How can an antibody hold a surface crowded with charges of both signs? This site on a DVU0772 family protein from Desulfocurvus mixes aspartates and glutamates with arginines and lysines, across loops and helices. Burying such groups strips them of water, so they need well-placed partners.

Target sequence: MSQLNQFRNLHIDWDMEPADAVALYLEWGNSGYGGSYENRVKSRNDVSNYFVVYNWEDGPTVCLVRRTMEGAEDLACLRPPADIRRRFEQEVGGNKGVYPINGEIRGWLEKELYN

Starting antibody Fv: VH: EVQLQQSGPELVKPGASVKMSCKASGYTFTDYSMHWVKQKPGQGLEWIGYISPESGITKYNEKFKGKATLTSDKSSSTAYMELSSLTSEDSAVYYCARRSPFDYWGQGTLVTVSA VL: DIVMTQSPATLSVTPGDRVSLSCRASQSVGAKLHWYRQKSHESPRLLIKYASRSVSGIPSRFSGSGSGSDFTLSINSVEPEDVGVYYCQNTHQIPFTFGSGTKLEIK

Here is the predicted structure of the unmutated complex.
């Protein structure tokens, strides 16, 4: 909770479209998993703060990303509780990559952020 | 097919309260925020606030704090708005709308406050 | 609050005309500007998202441009069904304010 508490007044784009979340990640040179990076490279020219899920070998990690015109930065990264991680893995069929958050992860993050 | 079905029109006395509903179907209710918008007859649109159904977190336009209360019921996929201490200024059509930007709208609930 | 100023308030046109509707924000909203149309006795409908992105099911004659504080909705060739009130909306920060609207009429 202290890791996210400093961001409670940050404007977060909670309803960012799944395709935009992935595209914004890829704009800054982050590679797609397994060649699944055909999304467009450039999407918007604004400042955005949003959450993404990095699903790699050790399971999902959720990161708050700040994207500016100068670059992108992971402001914080959290490991969801085990039950949320398990259900997420079932949803994505074990496929590795970068994903938008789902409703369950959003709810968990909102509680972590806003108490 | 995404649908937002709102409760029917309300005729109420000044000083009373009214609670209206917005039932969502065709998508996972907890994935997206539900927003509420006011439109007085012949006038423009005012954003009231949103609720995030999974967490229950709400955010309000300051103008509507103390006037509007947003709740939801995950089990019925229904969002609610209650308006309190009604005056003639509250006579309007009230819309629910999904996420930001508002990609799906309910049909509106007409509230008429009459002495 | 970010004030969204739309002009003109009313626009009377002939079918086939190309029209442009203006929306100006009192401070930068980046690309977090969206356009809606509301036909008489209907709910608003999203036309353009994030200033310039198309929305599924919306005719291609609708397009948007701009960023920061100055935005334009264009209708390449107006059709009679386009009659209604057009609203811009900021989602850069709460409250998510709308403009006052531009009423589009057919002569």
């Amino acid at each position: 909770m202290s890791q996210l508490n400093q961001f409670r007044n940050l404007h977060i784009d909670w309803d960012m479209e799944p395709a935009d979340a992935v595209a914004l990640y890829l704009e800054w040179g982050n590679s797609g998993y397994g060649g699944s990076y055909e999304n467009r490279v450039k999407s918007r020219n604004d400042v955005s703060n949003y959450f993404v899920v990095y699903n790699w070998e050790d399971g999902p990690t959720v990161c708050l990303v700040r994207r500016t015109m100068e670059g992108a930065e992971d402001l914080a990264c959290l490991r969801p509780p085990a039950d949320i991680r398990r259900r997420f893995e079932q949803e994505v069929g074990g496929n590795k990559g970068v994903y938008p958050i789902n409703g369950e992860i959003r709810g968990w993050l909102e509680k972590e952020l806003y108490n | 097919e995404v649908q937002l079905q709102q409760s029917g029109p309300e005729l109420v006395k000044p000083g009373a309260s009214v609670k209206m509903s917005c039932k969502a179907s065709g998508y996972t209710f907890t994935d997206y925020s539900m927003h509420w918008v006011k439109q007085k007859p012949g006038q423009g649109l005012e954003w009231i606030g949103y609720i995030s159904p999974e967490s229950g977190i709400t955010k309000y336009n300051e103008k509507f704090k103390g006037k509007a209360t947003l709740t939801s019921d995950k089990s019925s996929s229904t969002a609610y708005m209650e308006l309190s201490s009604l005056t003639s200024e509250d006579s309007a059509v009230y819309y629910c709308a999904r996420r930001s930007p508002f990609d799906y709208w309910g049909q509106g609930t007409l509230v008429t406050v009459s002495a | 609050d970010i004030v969204m100023t739309q002009s003109p308030a009313t626009l009377s046109v002939t079918p086939g005309d190309r029209v442009s509707l203006s929306c100006r924000a009192s401070q930068s909203v980046g690309a977090k500007l969206h356009w809606y149309r509301q036909k008489s006795h209907e709910s608003p409908r999203l036309l353009i998202k994030y200033a310039s992105r198309s929305v599924s099911g919306i005719p291609s004659r609708f397009s948007g441009s701009g960023s920061g504080s100055d935005f334009t909705l264009s209708i390449n060739s107006v059709e009679p069904e386009d009659v209604g009130v057009y609203y811009c909306q900021n989602t850069h920060q709460i409250p998510f304010t709308f403009g006052s609207g531009t009423k589009l009429e057919i002569k």

H: and L: mark the antibody's heavy and light chains, each numbered sequentially, and unprefixed residues are the target's. All structures and binding effects here are model predictions, which experiments might not bear out.

Problem: If H:S52E, in CDR-H2, is the only difference from the starting design, does predicted binding remain the same?

Solution: No, it falls sharply. The serine hydrogen-bonds to R106 and E110, whereas the variant has no reliable pose. Glutamate could pair with the arginine, but it is longer and would probably repel E110.

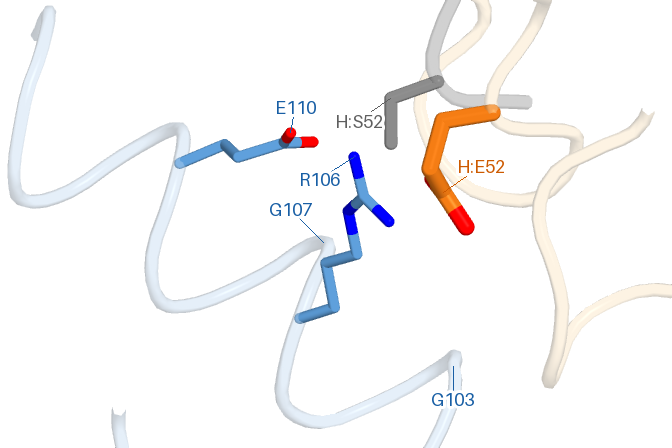
H:S52E near R106 and E110, with the old side chain gray, the new one orange and target residues blue. Each close-up shows one of several predicted models, with close polar atoms joined by dashes; the text follows the consensus of the predictions, so the two can differ.

Problem: Is the interaction likely to be reinforced by H:Y32N, in CDR-H1?

Solution: Yes, it is likely reinforced, and this candidate becomes the best design so far. Tyrosine and asparagine both only graze D15 and R106, so the contacts do not explain the gain.

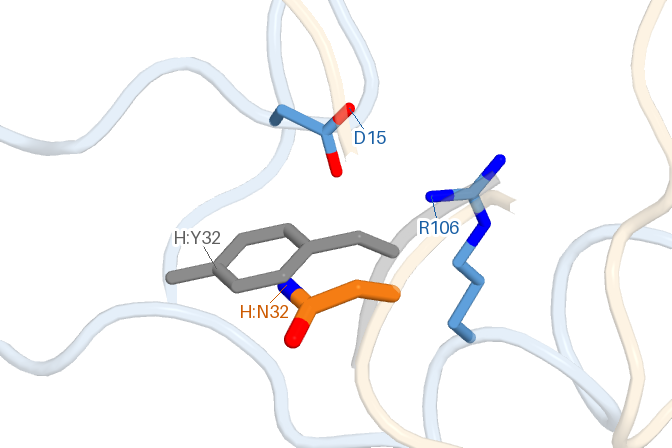
H:Y32N beside D15 and R106.

Problem: Now that H:N32 is in place, would H:S52E be expected to raise or lower binding?

Solution: Lower it greatly, most likely. Again a serine bonded to R106 and E110 gives way to a variant that cannot be placed confidently. The CDR-H1 edit does not rescue it.

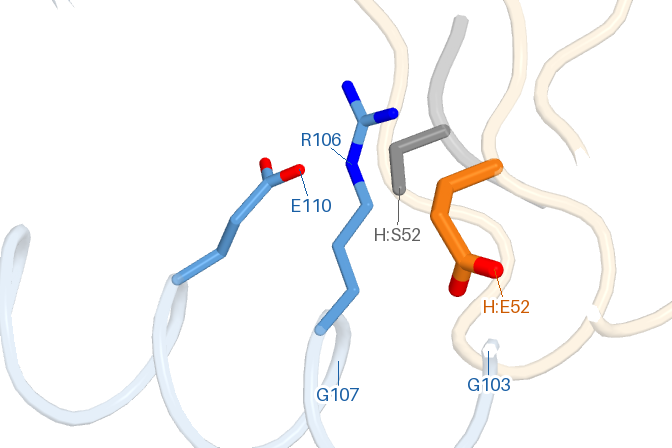
H:S52E with G103, R106, G107 and E110.

Problem: Is the H:I57P/L:G30D candidate predicted to strengthen or weaken binding?

Solution: It is predicted to weaken it severely. In CDR-H2, isoleucine packs against E110 and Y114, but proline keeps only E110, and H:S55 stops packing there. In CDR-L1, aspartate hydrogen-bonds to the V47 backbone, yet presses against the like-charged D46, which glycine only brushed. Either edit could be responsible.

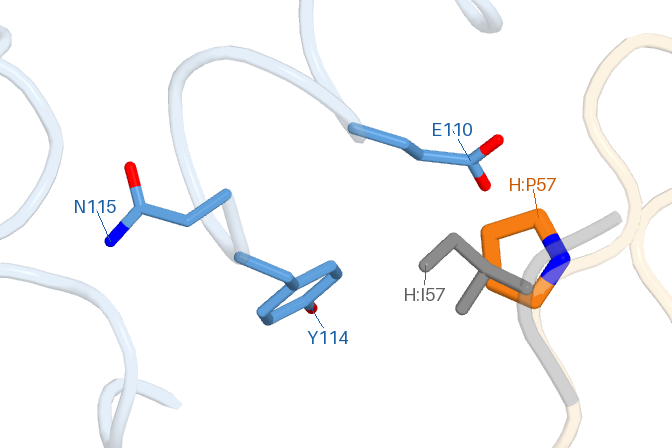
H:I57P near E110 and Y114.

Problem: If H:S55D alone is added to the best design so far, does modelled binding stay the same?

Solution: No, it drops steeply. This CDR-H2 serine rests on G107 and E110 and hydrogen-bonds to the latter. The variant yields no dependable pose, plausibly because a hydroxyl donor becomes a carboxylate facing another carboxylate.

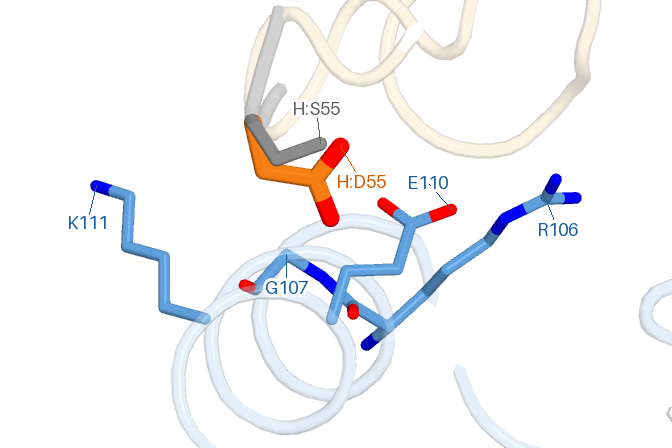
H:S55D, laid onto the earlier design's pose, near G107, E110 and K111.

Problem: Is L:K32Y, in CDR-L1, likely to reinforce the interaction?

Solution: No, it likely leaves it about as is, and lysine stays. Lysine hydrogen-bonds to S48 and the V47 backbone. Tyrosine instead bonds to D13 and R44 and lies against D13, D46 and S48. One set of contacts seems to substitute for the other.

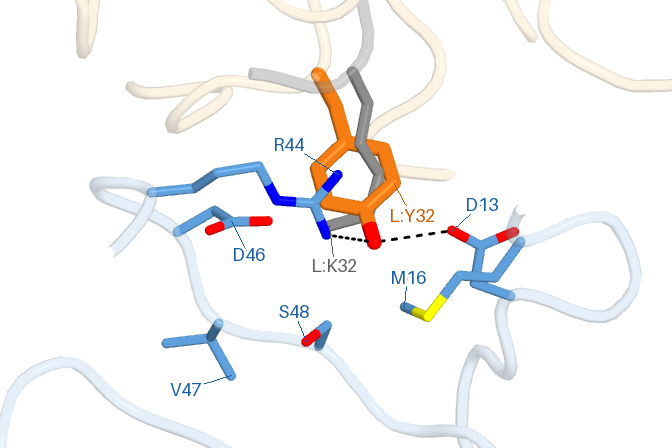
L:K32Y among D13, R44, D46, V47 and S48.

Problem: Relative to the best design so far, would H:I57K be expected to raise or lower binding?

Solution: Lower it by a wide margin, most likely. Isoleucine packs on E110 and Y114, while the lysine variant finds no convincing pose. A nearby glutamate does not guarantee a salt bridge, and this spot may need an uncharged packing surface.

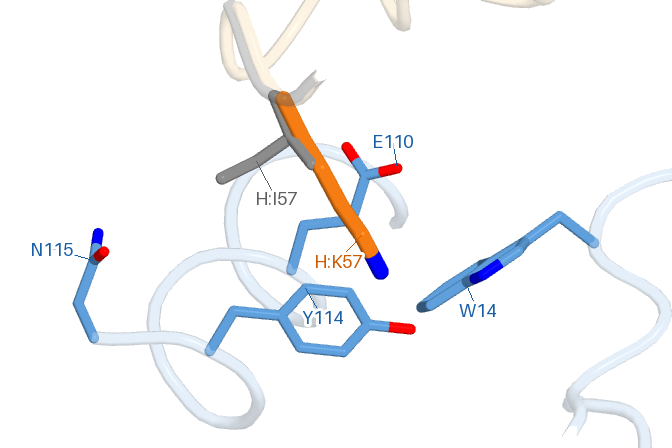
H:I57K, overlaid on the earlier design's pose, near E110 and Y114.

Problem: Does H:E54A, in CDR-H2, strengthen or weaken predicted binding?

Solution: It is predicted to strengthen it, and the edit joins H:Y32N in the best design so far. Glutamate lies against G103, E104 and G107, whereas alanine packs on R106. Removing a negative charge beside E104 probably helps. Elsewhere, L:K32 gains packing on D46 and H:I57 loses it on E110.

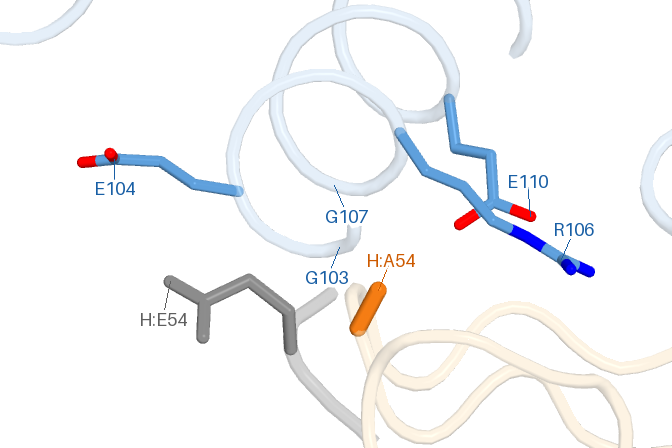
H:E54A with G103, E104, R106 and G107.

Problem: If H:S33N/H:Y50G is the only change, does computed binding hold steady?

Solution: No, it decreases greatly. In CDR-H1, asparagine keeps the serine's backbone bond to D15 and its bond to R106, but loses the side-chain bond to D15. In CDR-H2, glycine gives up the tyrosine's faint contact with W14 and R106. The H:S52 bond to R106 also goes, as does packing of H:S55 on G107 and H:K59 on Y114. Blame cannot be assigned to either edit alone.

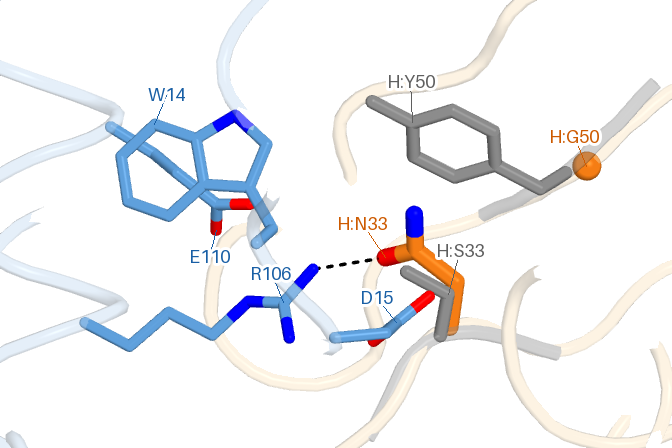
H:S33N/H:Y50G near W14, D15, R106 and E110.

Problem: Is the interaction likely to be reinforced by H:S33Y?

Solution: No, it is likely undermined badly. Tyrosine keeps the backbone bond to D15, packs on W14, D15 and R106, and hydrogen-bonds to E110. However, the serine's side-chain bonds to D15 and R106 vanish, along with the same H:S52, H:S55 and H:K59 contacts as in the previous candidate. That shared pattern suggests a larger residue here displaces CDR-H2, which new contacts do not repay.

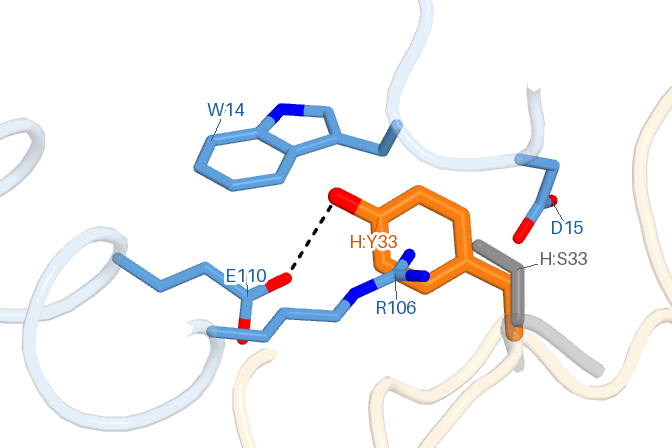
H:S33Y among W14, D15, R106 and E110.

Problem: Would L:R53Y, in CDR-L2, be expected to raise or lower binding?

Solution: Neither; it would likely leave binding about unchanged, so arginine remains. Arginine forms a salt bridge with D20 but sits near the positive R44. Tyrosine drops both interactions and packs on R44, so the lost attraction and relieved repulsion may cancel.

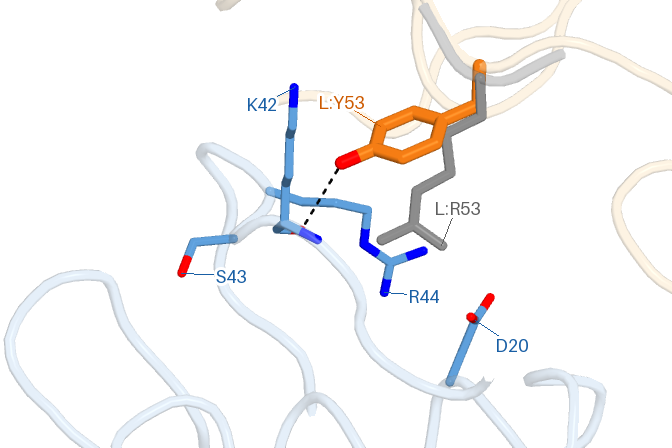
L:R53Y near D20 and R44.

Problem: Is the H:T30I/L:S54L candidate predicted to strengthen or weaken binding?

Solution: It is predicted to strengthen it, and both edits are carried forward. In CDR-H1, threonine hardly reaches G103 and R106, while isoleucine packs on G103, where the absence of a side chain leaves the helix open to close approach. Neither serine nor leucine at L:54, in CDR-L2, touches the target steadily. The new packing is a plausible cause, but no candidate separates the edits.

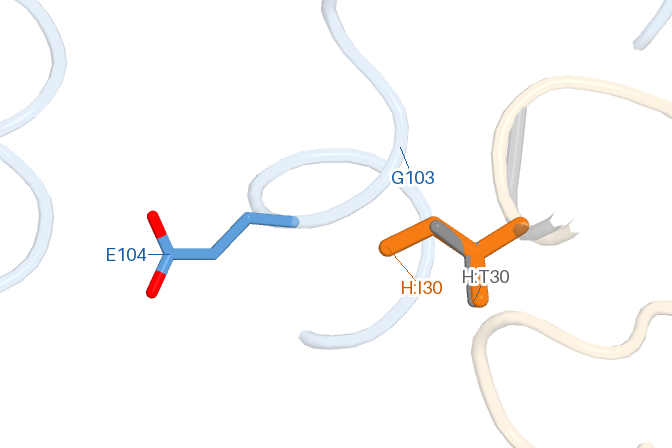
H:T30I beside G103 and E104.

Problem: If H:I57Y is the sole difference from the best design so far, does predicted binding remain the same?

Solution: Yes, roughly, and isoleucine is kept. Both residues pack on Y114, although with tyrosine H:K59 loses its contact there and L:R53 gains a salt bridge to E17. Unlike lysine, another large uncharged residue appears to serve.

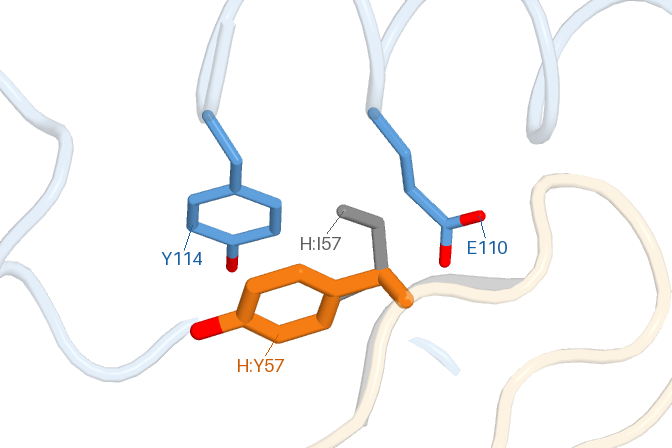
H:I57Y near E110 and Y114.

Problem: Is H:S55N/H:S100T likely to reinforce the interaction?

Solution: No, it likely undermines it. Asparagine still rests on G107 and E110, but lacks the serine's hydrogen bond to E110 and packing on K111. In CDR-H3, threonine preserves the backbone bond to D15. The visible losses point to H:55, though threonine may contribute.

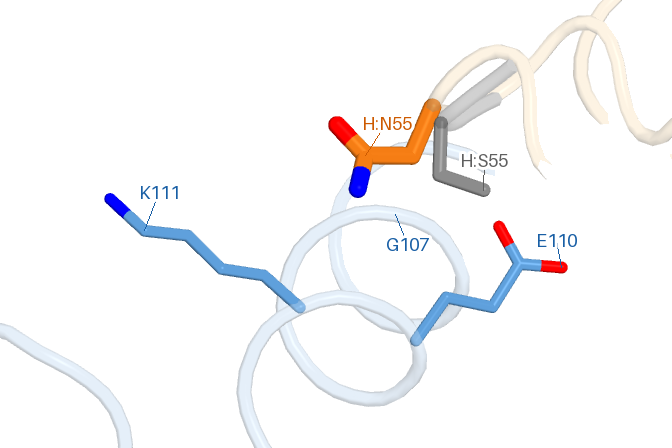
H:S55N with G107, E110 and K111.

Problem: Would H:S100V/L:A31K be expected to raise or lower binding?

Solution: Lower it, most likely. Valine also preserves the backbone bond to D15. In CDR-L1, alanine packs on D46 and makes a backbone-to-backbone hydrogen bond with N45, whereas lysine merely skims S43 and D46. H:R99 stops packing on E17, while L:H92 gains a backbone bond to H11. Lysine may be too long for this close approach, but valine's share is unknown.

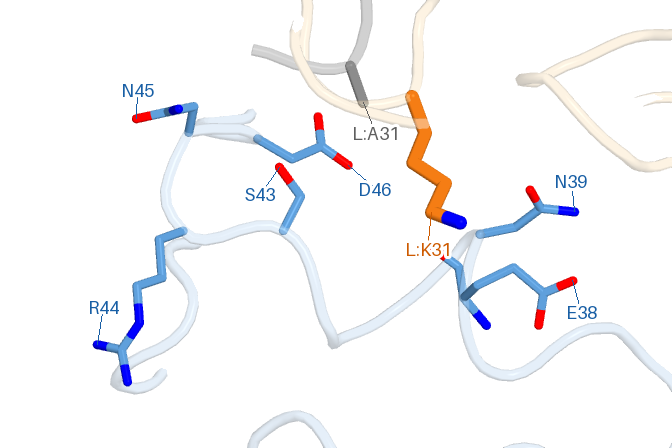
L:A31K near S43, N45 and D46.

Problem: Does H:S52R strengthen or weaken modelled binding?

Solution: It is predicted to weaken it drastically. The serine's bonds to R106 and E110 give way to a variant with no trustworthy pose. Since either charge fares poorly here, the position probably needs a small, neutral side chain that can both donate and accept hydrogen bonds.

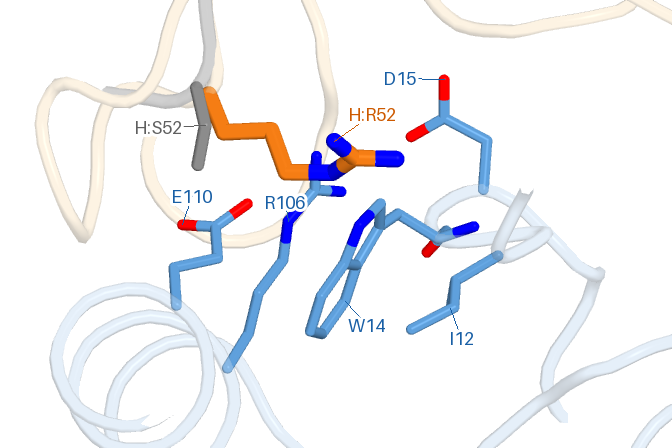
H:S52R, placed on the earlier design's pose, near D15, R106 and E110.

The best design overall carries H:T30I/H:Y32N/H:E54A/L:S54L. Its interface is modelled with confidence, and it is predicted to bind far better than the start.

Final sequences: VH: EVQLQQSGPELVKPGASVKMSCKASGYTFIDNSMHWVKQKPGQGLEWIGYISPASGITKYNEKFKGKATLTSDKSSSTAYMELSSLTSEDSAVYYCARRSPFDYWGQGTLVTVSA VL: DIVMTQSPATLSVTPGDRVSLSCRASQSVGAKLHWYRQKSHESPRLLIKYASRLVSGIPSRFSGSGSGSDFTLSINSVEPEDVGVYYCQNTHQIPFTFGSGTKLEIK

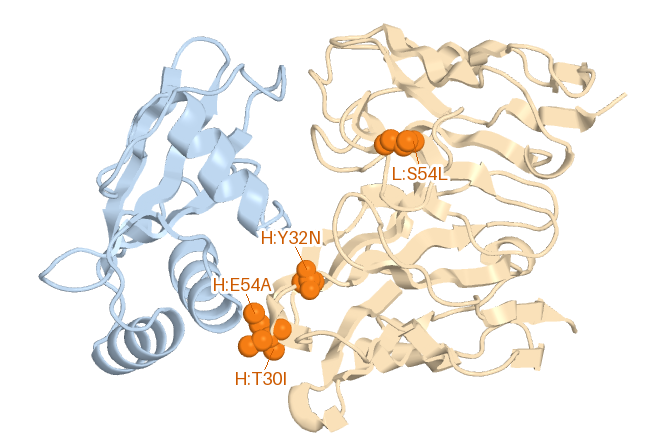
The whole final complex, with the target pale blue, the binder pale orange and side chains that differ from the start as orange spheres.

For this target, the predictions favor small hydroxyl side chains around D15, R106 and E110, supplied by serines at H:33, H:52 and H:55. H:H35, H:R99 and the H:S100 backbone also engage D15. Along the helix, they favor alanine over glutamate at H:54 and a large uncharged residue at H:57 against Y114. Asparagine is preferred to tyrosine at H:32, and isoleucine at H:30 is favored together with leucine at L:54.

The light chain pairs L:K32 with D13, L:K49 with E17 and L:R53 with D20, though tyrosine does about as well at L:32 or L:53. Keeping alanine at L:31 preserves its backbone bond to N45. Above all, the predictions argue against bulk at H:33, either charge at H:52, an acid at H:55 and lysine at H:57.